Designing a minibinder against a ROK family protein

The target was a ROK family protein from Candidatus Acetothermia bacterium: MDFVYFPGSPGVGGGVVSGGRVVWGASGRAGEIGHMVLSPDGPPCRCGKRGCLEAVASGTGIARAAEERLGEGLSAEEVVARARAGDLGARRIAEEACRAFGQGLSIVWELLEPELIVLGGGLTRSWDFLGPMVVEALRKMARGEPRVVLTKLGDDVGLYGAAALPDHFPREWASR

The starting minibinder was: EKSIIERYVERIKEIPPGNREEIVRVLDEAAREIRRSFRGSEEDYVEMVDLTILLRNLARQGFISREKAQEIAEEVNR

Structure prediction before any mutation:
């Protein structure tokens, strides 16, 4: 089965499976689309570039946009909650993130033609609100009919997420 | 009701991270159960995909080898 997978948090990573095999890449980083530059004039990214997908569409990117544009230290979850409640500034931030994410997925769709796009991470907690925006953006930029499904793993997709060990595993494991 | 992959993830979370052999044994068991249960539904494909993603991520984190992760991924994706 040919599919791609993209966690939505804490950054934007990813993975590719083709012909039932994991595509590792030369350094094991194949499918990590968070550093694709979508807008050269976009916000700064932690990697030192500007306009990376991660810089806009990650939880960190959403939170930074809220601080810069709304003057508030909101988490991505709080931005989404305010967007649901009708705050226009928060809604614009959420829509921009979803549009950027849909664009990134459309590039992967056109490049790899996967049978399935699998999404996970924090975005999936608000998928009823964010999902239509992501899928609409993807459909506008993709040929054919992309199939998008959500992982059942939630935050467990790597047991320890995308961040480095061991600051993510339970403290009870550390004393063994 | 928990899916197949969710049940196996709960078991793996109880295994000390250094116990590579037990982690691999449980992942192999998950692959076989997912494959035996496969009927072609969307839910069945999600089970296969979720196990494959987990294998990839564990190998990148160094909990299992890339070679072992690939072996199990091929089993579940046959």

All structures and binding outcomes here are predictions, with no experimental measurements behind them.

The first candidate, Val49Ala/Ile53Phe, changed the binder's third helix, where Val49 had touched target Met1, Phe3 and Val118, and Ile53 target Phe3 and Tyr5. The call was that predicted binding went up. Ala49 kept only Phe3, while Phe53 spread across target Phe3, Val4, Tyr5, Gly15 and Val17. The ring probably covered these strands better, though neither change was tested alone. This became the parent.

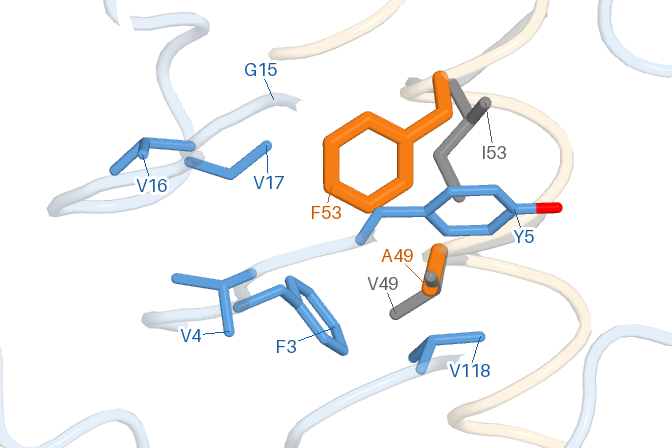
Val49Ala/Ile53Phe near target Phe3, Tyr5 and Val17, with old side chains gray, new ones orange and target residues blue. Throughout, dashed lines are the polar contacts of just the one model drawn; the description keeps to bonds found in a majority of the models.

Arg66Trp/Gln70Leu altered helix 4, where Arg66 had rested on target Trp24, and Gln70 had touched target Arg21 and hydrogen-bonded to the Val22 backbone. The model said the interface weakened. The pose shifted, with Trp66 meeting target Asp167 through Pro170 and Leu70 reaching Trp24, Phe169, Pro170 and Trp173. The new hydrophobic contacts apparently did not repay the lost grip around Val22.

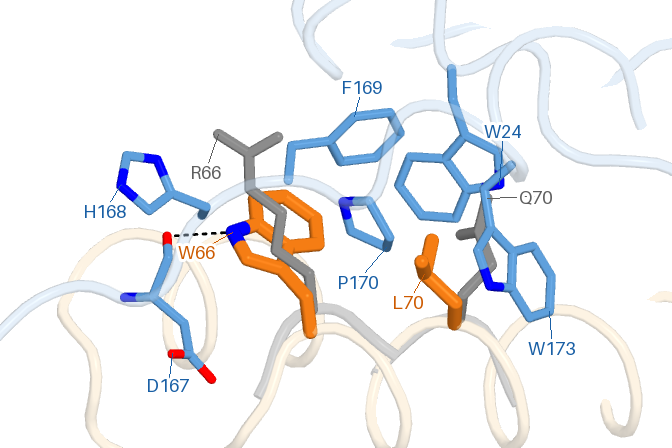
Arg66Trp/Gln70Leu near target Trp24, Phe169 and Pro170, with the old binder overlaid on the new pose.

Glu6Arg/Ala69Lys replaced a helix 1 glutamate lying against target Lys152 and a helix 4 alanine against target Trp24. Predicted binding dropped sharply. Arg6 only grazed the Lys152 loop, while Lys69 stayed on Trp24. Positive charge near Lys152 or crowding at Trp24 could have been responsible.

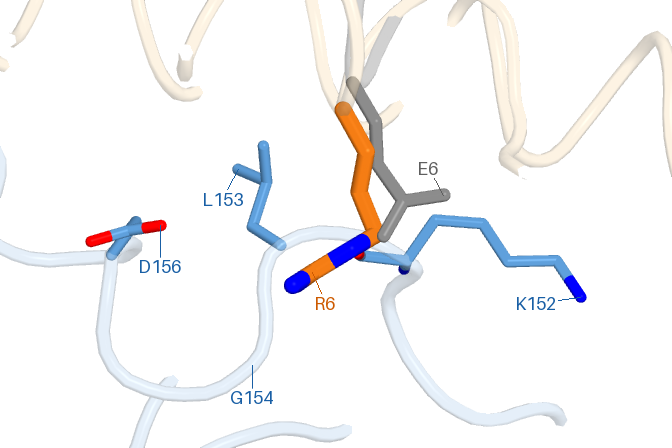
Glu6Arg near target Lys152, Leu153 and Asp156.

Phe53Trp/Gln70Lys enlarged the ring on the target's strands and replaced the glutamine bonded to target Val22. Put simply, the binder was predicted to stick less tightly. In a shifted pose, Trp53 touched target Tyr5, Pro7 and Gly14, and Lys70 merely brushed Trp24. The indole may have been too large, or the lost hydrogen bond may have mattered.

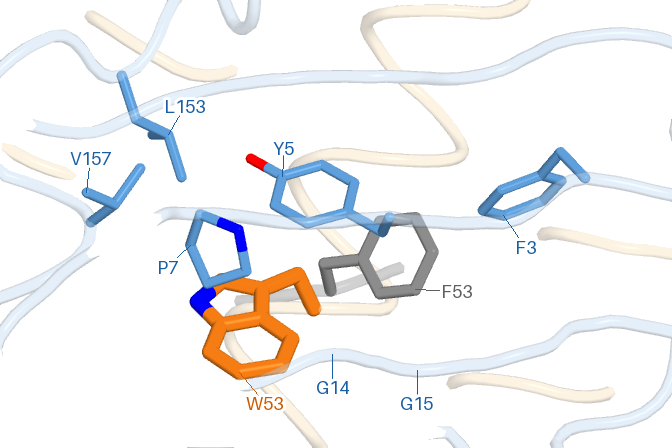
Phe53Trp near target Tyr5, Pro7 and Gly14.

Tyr45Glu replaced a helix 3 tyrosine that leaned on target Met1. Adding it was expected to make binding tighter. Glu45 kept that contact and formed a salt bridge with target Arg147, already a partner of binder Glu42. That charge pairing was the likely benefit, and the change was carried into the new parent.

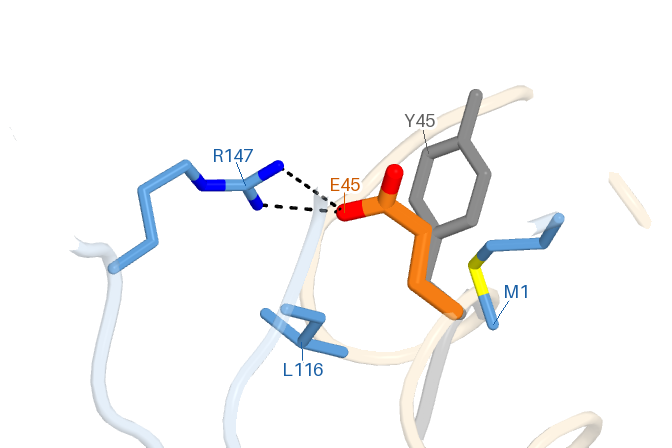
Tyr45Glu near target Met1, Leu116 and Arg147.

Asp50Gln/Leu54Trp changed the middle of helix 3. Asp50 had hydrogen-bonded to target Tyr5, Thr151 and the Lys152 backbone, and Leu54 had touched target Leu159. Here the prediction was that binding went far down. Gln50 lost Tyr5, Trp54 moved to target Val157, and binder Lys13 lost its salt bridge to target Asp156. The added bulk may have disturbed neighbouring helix 1.

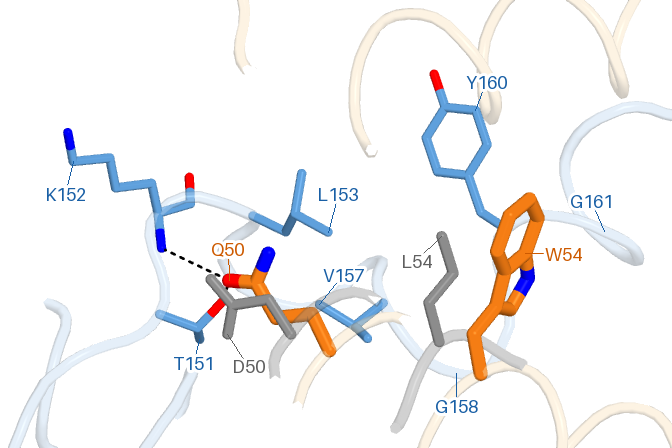
Asp50Gln/Leu54Trp near target Thr151, Lys152 and Val157.

In Arg20Trp/Ala49Leu/Ser65Val, the helix 2 arginine and loop serine had both touched target Trp173, and the alanine target Phe3 and Tyr5. The model indicated a much weaker interface. Trp20 and Val65 retained Trp173, while Leu49 traded Tyr5 for target Val118, and binder Thr52 came off Phe3. Leucine may have propped helix 3 away from the strands, although its effect was not isolated.

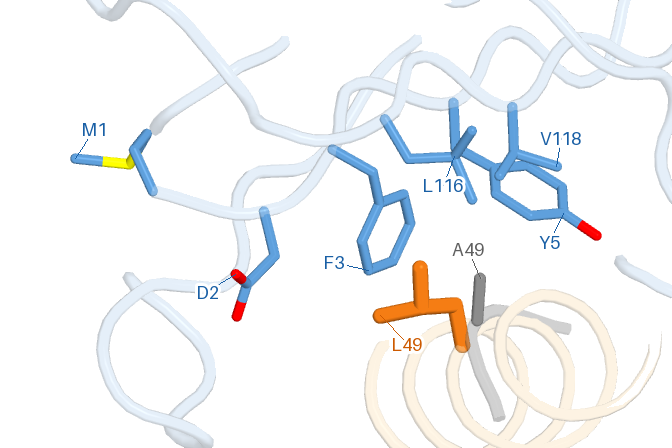
Ala49Leu near target Phe3, Tyr5 and Val118.

Ser65Pro changed only that loop serine beside target Trp173. Predicted binding stayed level, and the parent was kept. Pro65 made no lasting contact, and binder Glu67 lost its salt bridge to target Arg176, suggesting that these peripheral interactions contributed little.

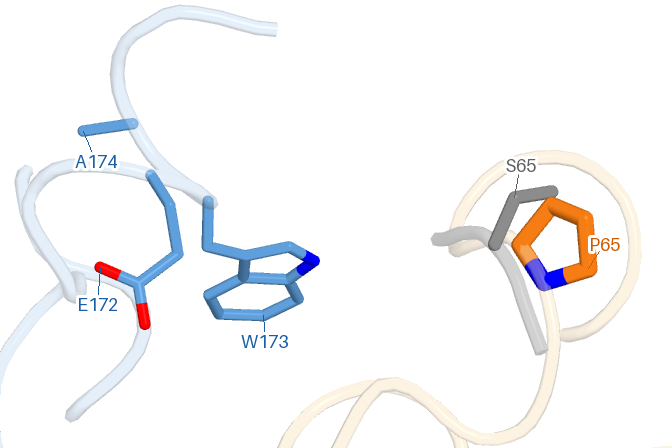
Ser65Pro near target Glu172, Trp173 and Ala174.

Arg60Ala/Phe63Gln/Ile64Lys covered the end of helix 3 and the following loop. Arg60 had bonded to target Glu32 and the Gly28 backbone, Phe63 had lain against target Tyr160 and Leu165, and Ile64 had grazed Trp173. In short, the binder was predicted to hold far less tightly. None of the replacements made more than glancing contact. Losing polar anchoring and aromatic packing together probably explained the fall.

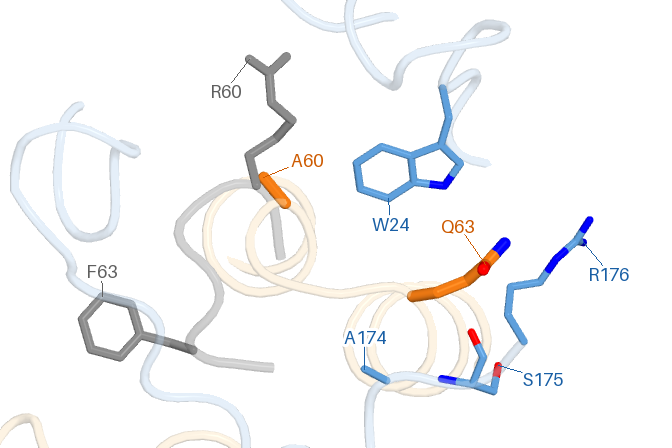
Arg60Ala/Phe63Gln near target Trp24 and Ser175, with the old binder overlaid on the new pose.

Arg60Lys exchanged just the arginine that held target Glu32 and Gly28. With it, binding was expected to be no different. Lys60 reproduced both the salt bridge and the backbone hydrogen bond, so either long, positive side chain seemed to serve. The parent kept arginine.

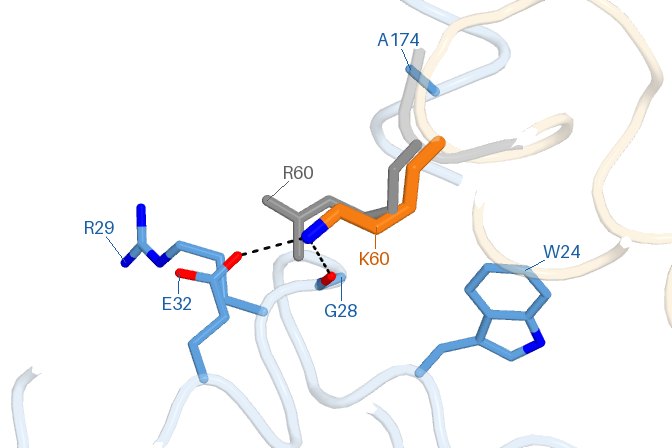
Arg60Lys near target Gly28, Arg29 and Glu32.

Glu43Asp shortened a helix 3 side chain paired with target Lys152. The computed call was flat. Asp43 kept the salt bridge, suggesting that the flexible lysine could accommodate either length of acid. The parent stayed as it was.

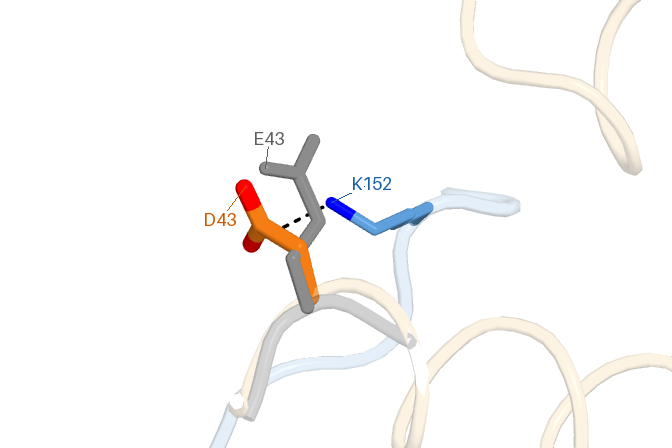
Glu43Asp beside target Lys152.

Leu54Trp/Arg60Glu/Arg66Tyr replaced the binder's partners for target Leu159, Glu32 and Trp24, respectively. According to the model, the interface weakened. Trp54 and Tyr66 kept those neighbours, but Glu60 lost the bond to target Gly28 and set a negative charge beside Glu32. Repulsion in place of a salt bridge was a plausible contributor.

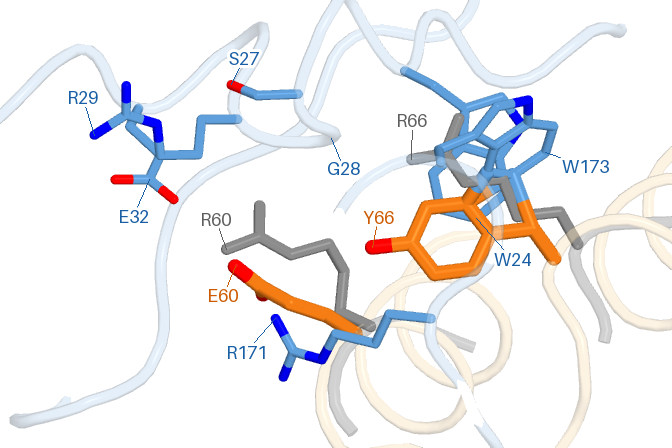
Arg60Glu/Arg66Tyr near target Trp24, Gly28 and Glu32.

Gly62Ile/Arg66Thr changed a loop glycine that skimmed target Phe169, Pro170 and Trp173, and the arginine on target Trp24. Modelled binding dropped. Neither new residue held a steady contact, the pose shifted, and binder Lys13 parted from target Asp156. Threonine was perhaps too short to reach Trp24, and isoleucine may have strained a turn suited to glycine.

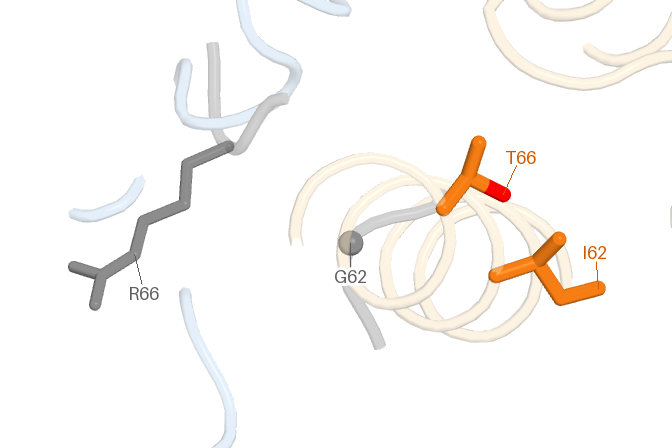
Gly62Ile/Arg66Thr, with the old binder overlaid on the new pose.

Glu42Arg/Gly62Val/Arg66Phe revisited both positions and also changed the helix 3 glutamate paired with target Arg147. Simply put, the predicted grip was far looser. Val62 touched target Pro170 and Phe66 touched Trp24 and Trp173, but Arg42 now faced the like charge of Arg147. That reversal probably hurt, possibly alongside the other changes.

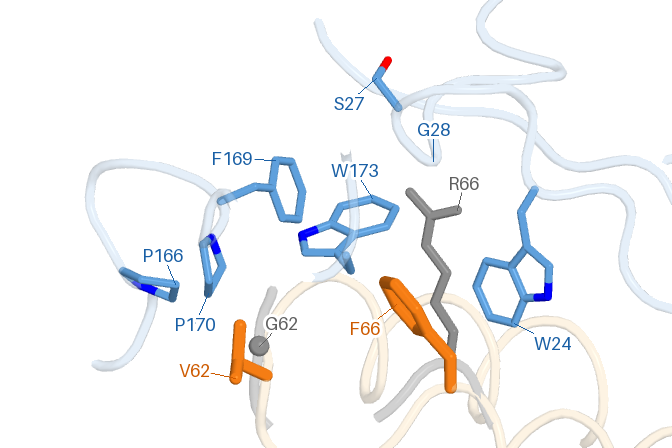
Gly62Val/Arg66Phe near target Trp24, Pro170 and Trp173.

Glu43Asp/Thr52Ile/Arg56Met ran along helix 3. Glu43 had paired with target Lys152, Thr52 had touched target Phe3 and Val17, and Arg56 had lain on target Val22 and Trp24 while bonding to the Gly14 backbone. Adding these changes was expected to tighten binding. Asp43 kept its bridge, Ile52 touched Phe3, and Met56 settled against target Phe3, Gly15 and Val22. Since Glu43Asp alone had been neutral, the gain probably came from one or both hydrophobic replacements suiting this largely nonpolar patch. All three entered the new parent.

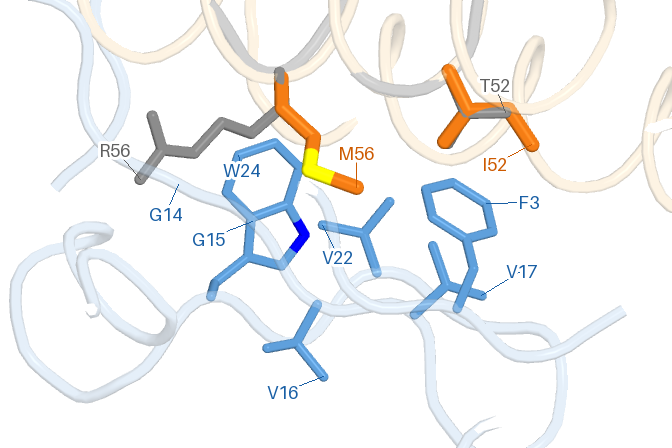
Thr52Ile/Arg56Met near target Phe3, Gly15 and Val22.

Glu45Lys/Phe53Ile/Asn77Gln replaced an acid paired with target Arg147, the ring now lying on target Tyr5, Pro7, Val12 through Gly15 and Val157, and a helix 4 asparagine bonded to target Met1. The call on predicted binding was down. Lys45 lost the salt bridge, Ile53 left the glycine-rich stretch for target Phe3, Val118 and Leu153 while keeping Tyr5, and Gln77 added a bond to the target's Gly20 backbone. The losses apparently outweighed that addition.

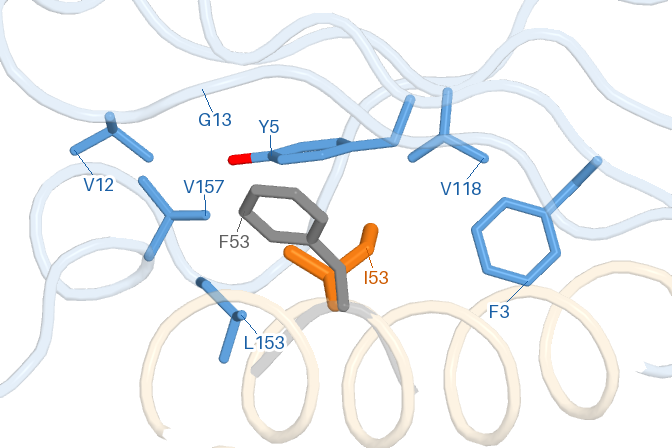
Phe53Ile near target Phe3, Tyr5, Val12 and Val118.

In Val46Ser/Arg60Gln, the helix 3 valine had touched target Val149, Thr151 and Lys152, and the arginine in this parent had bonded to the target backbone at Gly14, Gly28 and Ala30. The model reported a weaker interface. Ser46 kept Val149 and bonded to the target's Leu150 backbone, while Gln60 held only Gly28. Thinner packing and reduced hydrogen bonding at position 60 were both plausible costs.

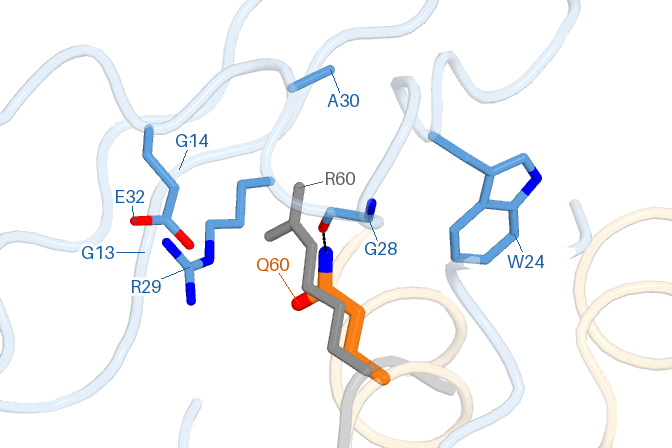
Arg60Gln near target Gly14, Gly28 and Ala30.

Ala49Glu/Ile64Phe changed the alanine on target Phe3 and Tyr5 and a loop isoleucine with no stable target contact. Predicted binding fell steeply. Glu49 pressed against target Phe3, Tyr5 and Val118, while Phe64 remained off the interface. An unpaired charge in hydrophobic surroundings was the likeliest cause, though Phe64 could have disturbed the binder's own fold.

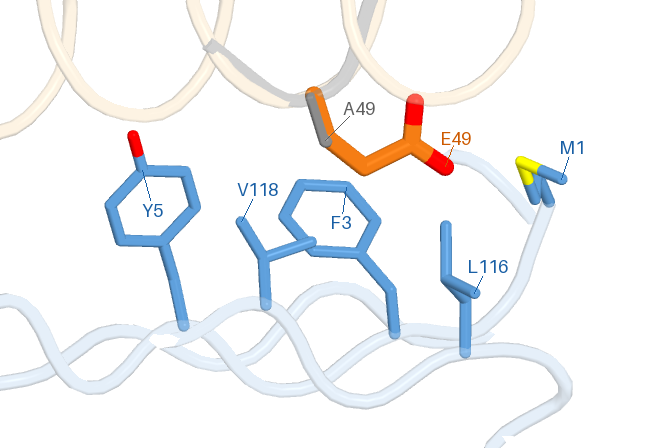
Ala49Glu near target Phe3, Tyr5 and Val118.

The best design overall carried Glu43Asp/Tyr45Glu/Val49Ala/Thr52Ile/Ile53Phe/Arg56Met. It was predicted to bind far better than the start, with a confidently modelled interface. Its sequence was: EKSIIERYVERIKEIPPGNREEIVRVLDEAAREIRRSFRGSEDDEVEMADLIFLLMNLARQGFISREKAQEIAEEVNR

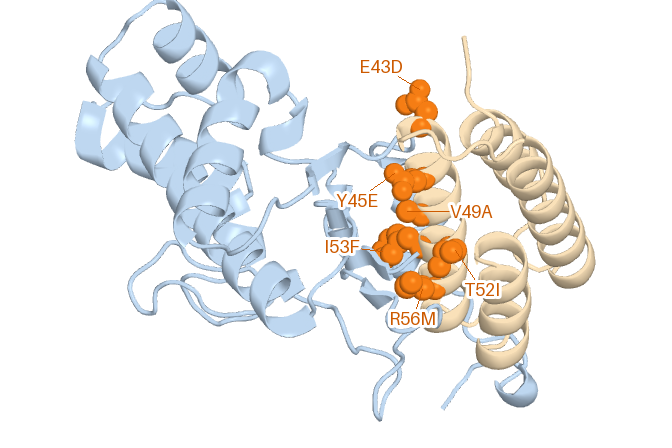
The final complex, with the target pale blue, the binder pale orange and side chains that differ from the start as orange spheres.

The predictions favored an interface carried by binder helix 3, with a hydrophobic centre fitted to the target's strands. That meant a small alanine at 49, phenylalanine at 53 over target Tyr5 and the glycine-rich stretch, and isoleucine at 52 and methionine at 56 against target Phe3. Around that centre, they favored acids at binder 42 and 45 facing target Arg147, either acid at 43 facing target Lys152, valine at 46, a hydrogen-bonding aspartate at 50, leucine at 54, and arginine or lysine at 60 for the target's Gly28 loop. On the flanks, binder Lys13 paired with target Asp156, binder Phe63 lay against target Tyr160, and binder Arg66 and Gln70 held target Trp24.

The predictions disfavored candidates with bulk or charge at binder 49, tryptophan at 53 or 54, like charges facing target Arg147, Lys152 or Glu32, or aromatic or short replacements for binder Arg66. Most of these changes came in combinations, so the lessons for single positions remained inferences. The clearest isolated gain in predicted binding came from the glutamate at 45.